Researcher: The target is a DUF1792 domain-containing protein from Limosilactobacillus. Its site is largely helical, with many nonpolar side chains and a few polar and charged ones.

The target sequence is: MVKQIIKSRIGQFFIRLVSGFLFIPYYIYAKRMNLRILDASKTVEYILNNNISVGRIGDGEFNIMFSDKSIGFQKASSKLKNELINLNANNNFLLALPHGLETTREYNIKTKVFWWRYVTFNHKFLIHYSENHGGEFLDTNFSRVVTEFKNKEAIDKVIKNVCRIWKNRNVIIIEGKFTRFGMNNDLLDNAKSVNRIIAPAENAYSKIDEIYKKTCEIASNIENPIIIISLGPTATILSYRLSPKYQSIDIGHFDLQYEYLRRGYYHKVSINDRYDNEMKNGNKVKKNVDKYYKDQIRVVIE

The starting design, a 69-residue minibinder, is: MKETVKELEKLYSEAEKKVKATKDYEEKIEIKKDALDEGAIIAVMAVKNGESPKVLLVHIKLTYKLFDS

Predicted complex (target, then binder):
Amino acid sequence: MVKQIIKSRIGQFFIRLVSGFLFIPYYIYAKRMNLRILDASKTVEYILNNNISVGRIGDGEFNIMFSDKSIGFQKASSKLKNELINLNANNNFLLALPHGLETTREYNIKTKVFWWRYVTFNHKFLIHYSENHGGEFLDTNFSRVVTEFKNKEAIDKVIKNVCRIWKNRNVIIIEGKFTRFGMNNDLLDNAKSVNRIIAPAENAYSKIDEIYKKTCEIASNIENPIIIISLGPTATILSYRLSPKYQSIDIGHFDLQYEYLRRGYYHKVSINDRYDNEMKNGNKVKKNVDKYYKDQIRVVIE
Amino acid sequence: MKETVKELEKLYSEAEKKVKATKDYEEKIEIKKDALDEGAIIAVMAVKNGESPKVLLVHIKLTYKLFDS
């Protein structure tokens, strides 16, 4: 009974309403962390004006860092966990963190409540992380503004500027099998060329060494490439590993955000020709792809 | 009101025991999240049924205690 009410639209409304008190502990912990994170607009401006690689840390990546030991899968997760914990900015690479660790002012109500809860529940680990990672960060959420921001003009501005990142660039896309970044939309129309490296849809980290090697092989034959990565936490690590040689941007689920906006939605909806690990049945994806997409594929890593 | 408070206290006490018995961080967070959501619904339904809004303060207090555990 209560579990069904929790899943209902009315139940979620009441949960969010009652959760408003979590702003108080959130504010205290955010102030204590004292992280300096550029907002989404400034993040994209920084990327546009600098030859820098970007790795994104979101709640999913933090959850990996905070995991306790487990058997089997965790041996592979332990290596990924340690790599994520040890990421730091350098001359070629910047980390992005969720701006919600500092403030939720730009967010819609649902997203505000999410970060108030997330910071409150995870405050011990987040404070520890902030004590061991300093400097200025970009905003992880620059790629998720459509579903997270309240101001539609701000959304439009950020989206337009993100699309400029690869303008007139030779693009290499590293993506999961059904990610299909830019397929059947105009996201990549302003690119000079598009070359795709297809990685496994799930557990791509197990193939990260092969993905890295194939990427470098393909990039070496391309003039001044920009590498756009949509591959979950593997993208975070891969952007770091590629940064000494190539500009690489962990773009998250930006293609899905663009598809929502194109369709007039400011919330998640089912997109049947795209993989979405955050949606019910989001792993059930139409297999048909267009010829443009197929012709851009340079390697498939299984 | 006394019945609702006892229900909330039982819910949060059981959640605390589960959290202490669990080693997996993600499972600890899930237990806390489920308790918070269930407690919120219990408190809201109690107020809608005419009970004192003070039941919401009990929910808040128990939630603070839980996230420190």

How do they meet?

Modeller: The binder's second and third helices lie against target residues including Ile15, Phe21 and Phe121. All structures and binding effects discussed here are inferred by computation, not measured. Each mutant is compared with the parent sequence, the best design up to that point.

Researcher: What does L36H, in the second helix, do?

Modeller: Predicted affinity increases greatly, and the replacement is kept. Leucine rests against the target's Arg117 and Phe121, whereas histidine touches Ser19 and hydrogen-bonds to Arg117. A polar ring may suit these neighbours better, even though binder Lys32, Thr63 and Tyr64 lose some packing.

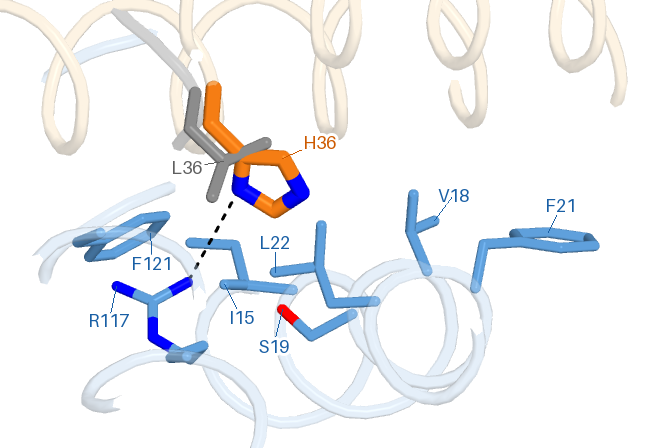
L36H, with the old side chain gray, the new one orange and target residues blue, including Ser19, Arg117 and Phe121. These views use one predicted model apiece and draw its polar contacts as dashes; the description keeps to bonds found in a majority of the models.

Researcher: And E26V, near the start of that helix?

Modeller: It is far inferior by the score, so Glu26 stays. The glutamate only grazes target Asn63, and the mutant has no reliably modelled binding arrangement. That faint contact does not explain so large a loss.

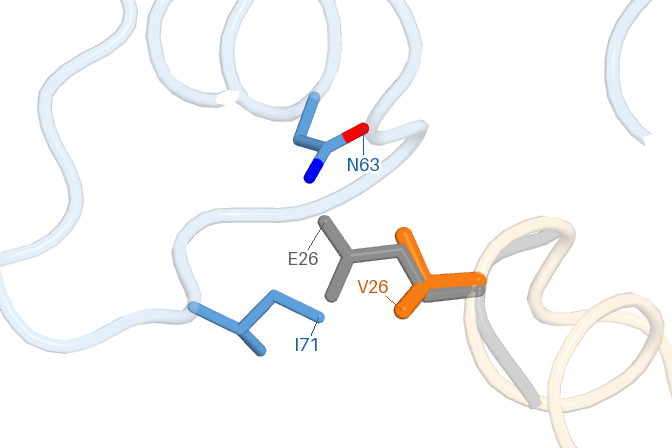
E26V laid onto the parent's pose, beside target Asn63 and Ile71.

Researcher: What about D24W, in the preceding loop?

Modeller: Computed binding goes down sharply, and the mutant is dropped. Asp24 just brushes target Lys69; with tryptophan, the binder cannot be placed with confidence. The loop may have trouble accommodating a bulky ring.

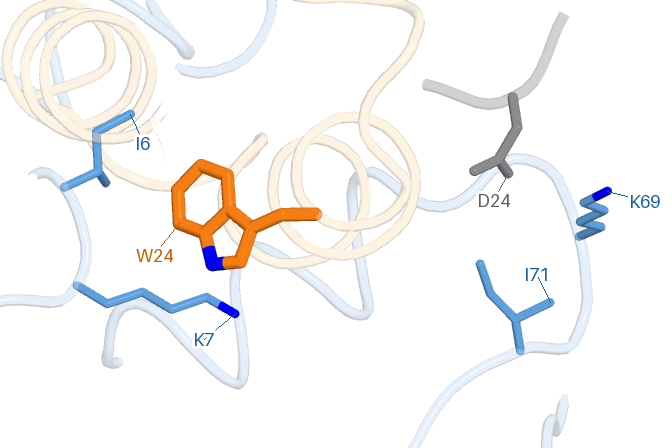
D24W overlaid on the parent's pose, with target Ile6, Lys7, Lys69 and Ile71.

Researcher: How does E38D, in the second helix, fare?

Modeller: It is predicted to be tolerated, with no real gain, so Glu38 remains. Both acids touch target Val2. The shorter aspartate adds a salt bridge to target Lys3, which shows that an extra charge pair need not bring an advantage.

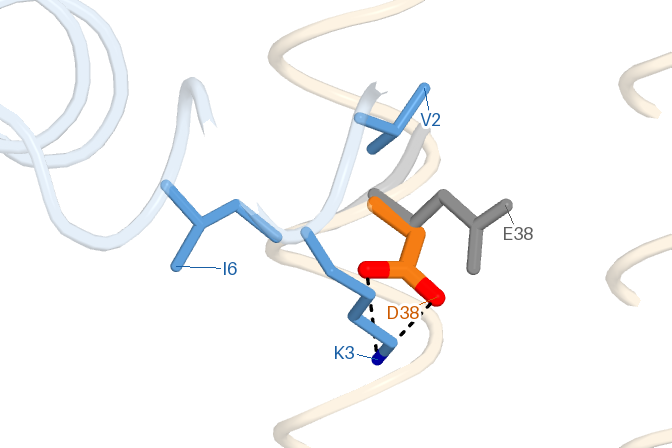
E38D with target Val2, Lys3 and Ile6.

Researcher: What happens with A40S, further along?

Modeller: Predicted affinity decreases, and alanine is retained. Ala40 sits against target Val18, while serine touches both Val18 and Ile15. A hydroxyl among nonpolar side chains may carry a cost, at least in this parent sequence.

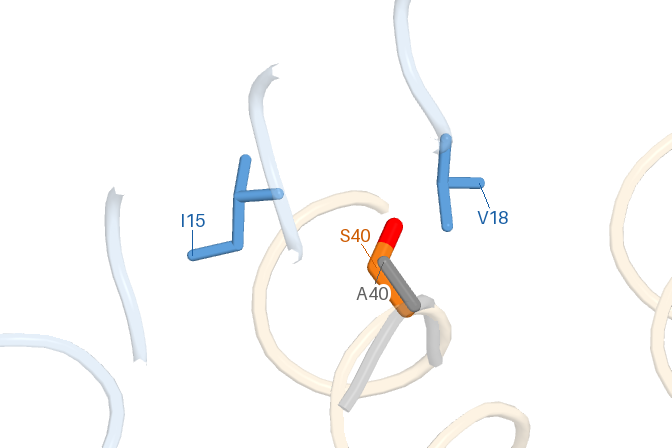
A40S beside target Ile15 and Val18.

Researcher: Back in the loop, what does D24N do?

Modeller: Computed binding is essentially unchanged, and Asp24 stays. A marginal contact with target Lys69 gives way to one with target Asp68. The negative charge seems dispensable here when the side chain remains small and polar.

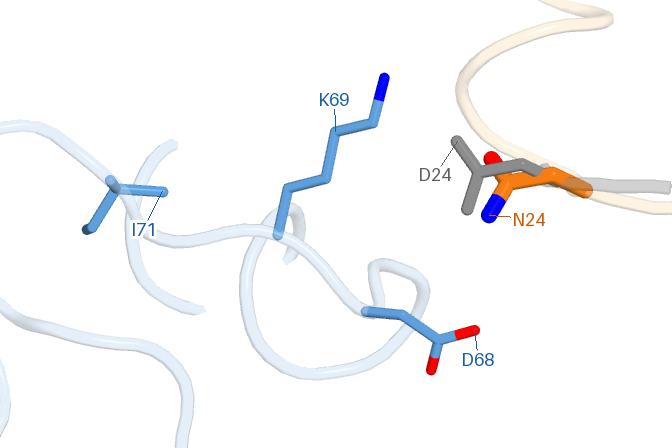
D24N with target Asp68, Lys69 and Ile71.

Researcher: And F67A, in the third helix?

Modeller: This mutant is far superior by the score and becomes the parent sequence. Phenylalanine contacts target Thr120 and Phe121. Alanine keeps only Phe121, but binder Lys32, His36 and Thr63 now reach that ring too. Removing bulk probably lets both helices settle around it.

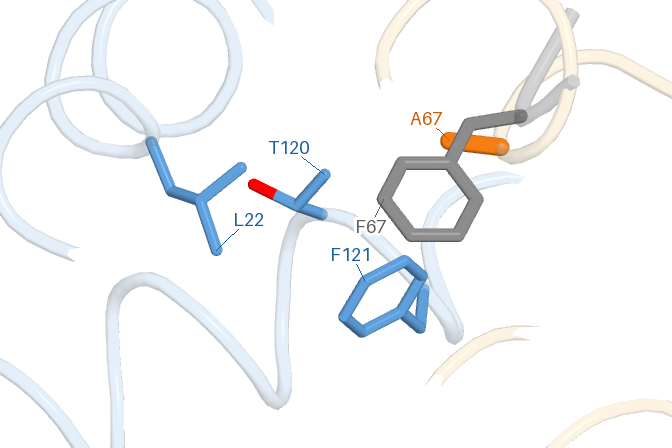
F67A with target Leu22, Thr120 and Phe121.

Researcher: What about Y25K, at the start of the second helix?

Modeller: It is predicted to be damaging, so Tyr25 stays. Tyrosine lies against target Phe66 and Phe125 and hydrogen-bonds to Asn122. Lysine still touches both rings and adds target Asp68, but loses that bond, and hydrogen bonds shift elsewhere. An aromatic side chain may fit the two phenylalanines better than a flexible, charged one.

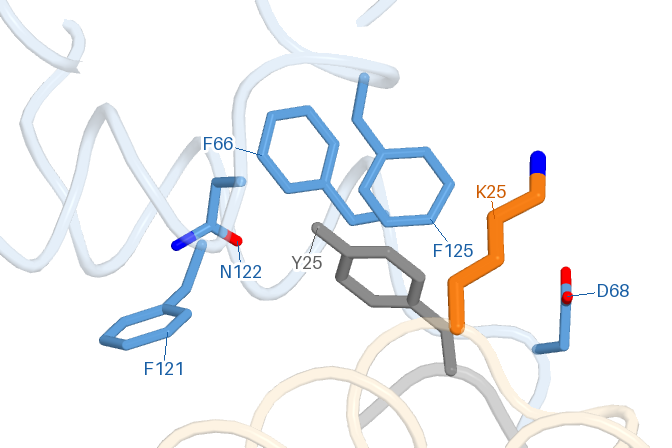
Y25K among target residues including Phe66, Asp68, Asn122 and Phe125.

Researcher: How does D37W, midway along that helix, compare?

Modeller: Predicted affinity decreases steeply, and the replacement is discarded. Asp37 touches target Ile15 and forms a salt bridge with Arg117, while the mutant yields no dependable complex. Losing the charge pair, adding bulk, or both could be responsible.

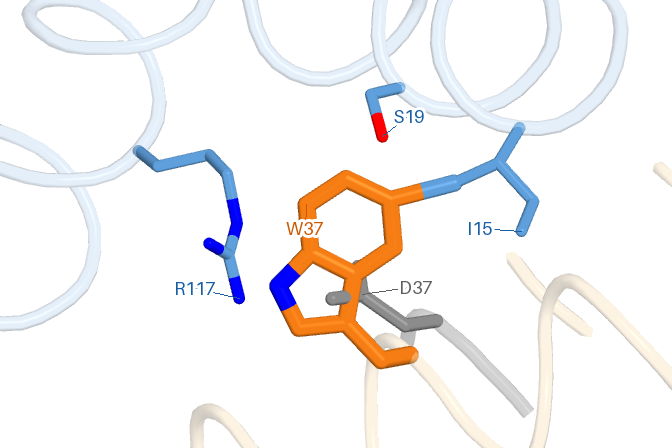
D37W superimposed on the parent's pose, with target Ile15, Ser19 and Arg117.

Researcher: And K32L, in the same helix?

Modeller: Computed binding goes down, so lysine remains. Either side chain touches target Phe121. With leucine, however, binder Thr63 and Ala67 leave that ring, and Tyr64 loses its hydrogen bond to the backbone of target Phe21. The third helix gains other contacts, which apparently do not compensate.

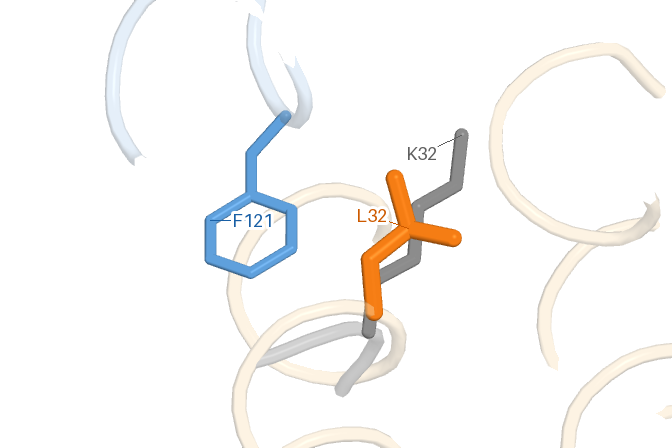
K32L next to target Phe121.

Researcher: What does I29G do, a turn earlier?

Modeller: It is predicted to be advantageous and is carried forward. Isoleucine presses against target Phe121 and Asn122, which glycine hardly reaches. Binder Asp24 gains hydrogen bonds to target Ser67 and the backbone of target Asp68, although other contacts disappear, including those of binder Tyr25 with Phe66 and Asn122. Glycine usually destabilizes a helix, but here the space may let the binder's loop approach the target.

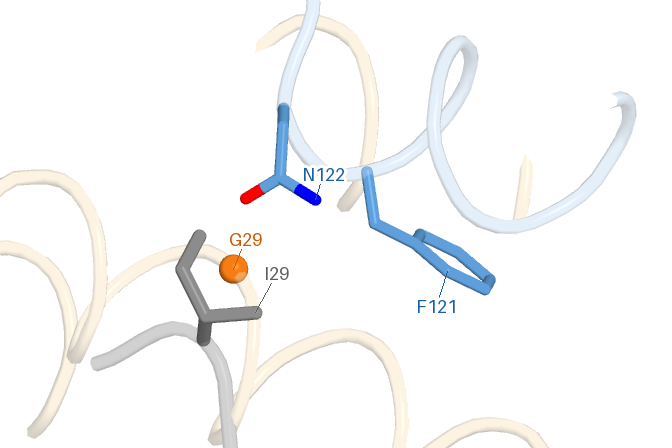
I29G with target Phe121 and Asn122.

Researcher: How about nearby E27V?

Modeller: The mutant is far inferior by the score, and Glu27 stays. Glutamate forms a salt bridge with target Lys69; with valine, the binder's placement becomes uncertain. Valine cannot pair with that charge and is also less suited to a helix, so both effects may contribute.

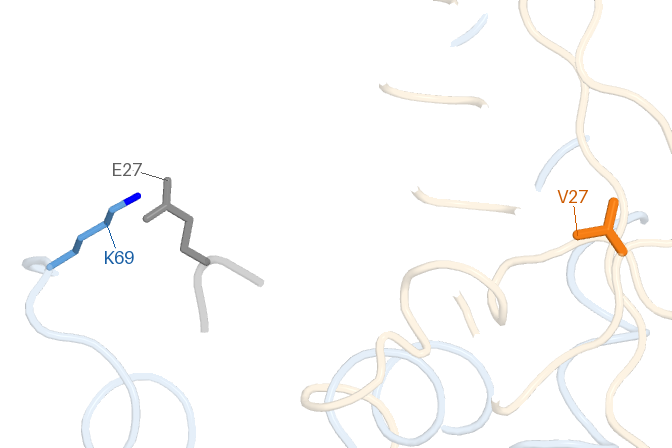
E27V laid onto the parent's pose, near target Lys69.

Researcher: What does A40S do in the current parent sequence?

Modeller: Predicted affinity holds about level, and alanine is retained. Serine again adds target Ile15 to the Val18 contact, and this time binder Asp37 also reaches target Ile6. The earlier penalty seems to depend on the surrounding sequence.

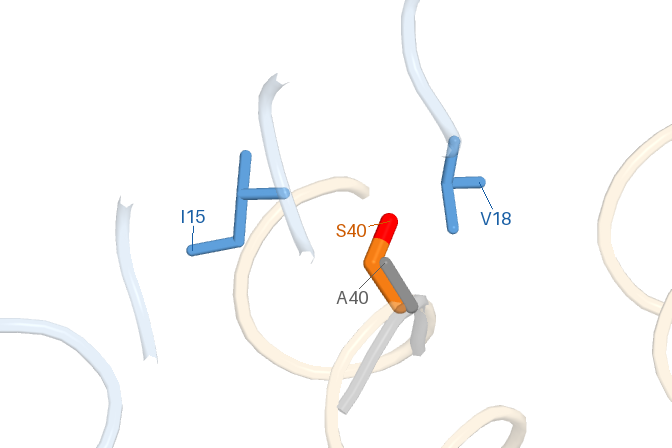
A40S with target Ile15 and Val18.

Researcher: And D24H, in the loop?

Modeller: It is predicted to be severely damaging, so Asp24 remains. Aspartate hydrogen-bonds to target Ser67 and the backbone of target Asp68, despite the latter's like charge. Histidine gives no trustworthy bound structure. Taken with tryptophan and asparagine, this suggests that the position accepts compact polar side chains more readily than rings.

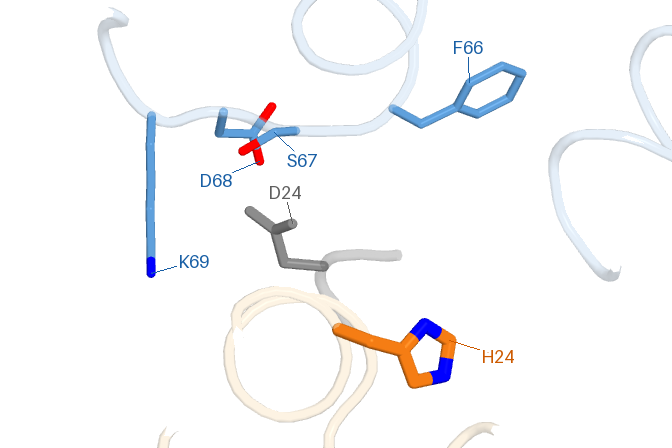
D24H overlaid on the parent's pose, with target Phe66, Ser67, Asp68 and Lys69.

Researcher: Which design is best overall?

Modeller: The one carrying L36H, F67A and I29G. It is far superior to the start by the score, and its interface is confidently predicted.

Its sequence is: MKETVKELEKLYSEAEKKVKATKDYEEKGEIKKDAHDEGAIIAVMAVKNGESPKVLLVHIKLTYKLADS

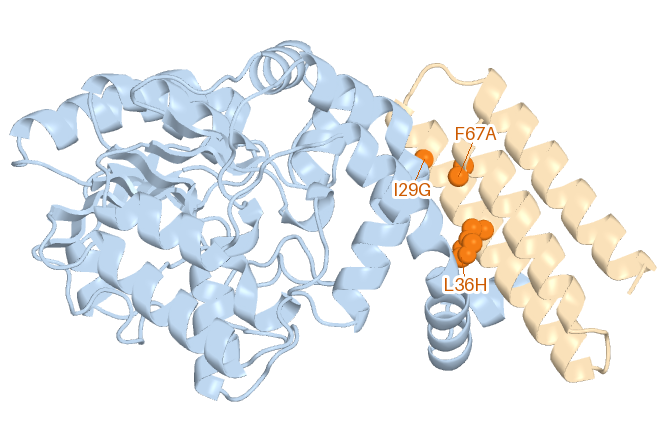
The whole final complex, with the target pale blue, the binder pale orange and side chains that differ from the start as orange spheres.

Researcher: What does this target want from a binder?

Modeller: The predictions favor room around target Phe121, with small residues at binder positions 29 and 67, and lysine over leucine at 32. They prefer histidine at 36, which in the final complex touches target Ser19, Leu22 and Phe121 without its earlier hydrogen bond.

They also favor keeping binder Asp37 and Glu27 opposite target Arg117 and Lys69, along with Glu26, Tyr25 and a compact polar residue at 24. Binder Ile41, Val44, Met45, Ile60 and Tyr64 cover the target's nonpolar surface, though no mutant tests them.

The predictions argue against rings at 24, valine at 26 or 27, lysine at 25 and tryptophan at 37. At 40, serine at best matches alanine.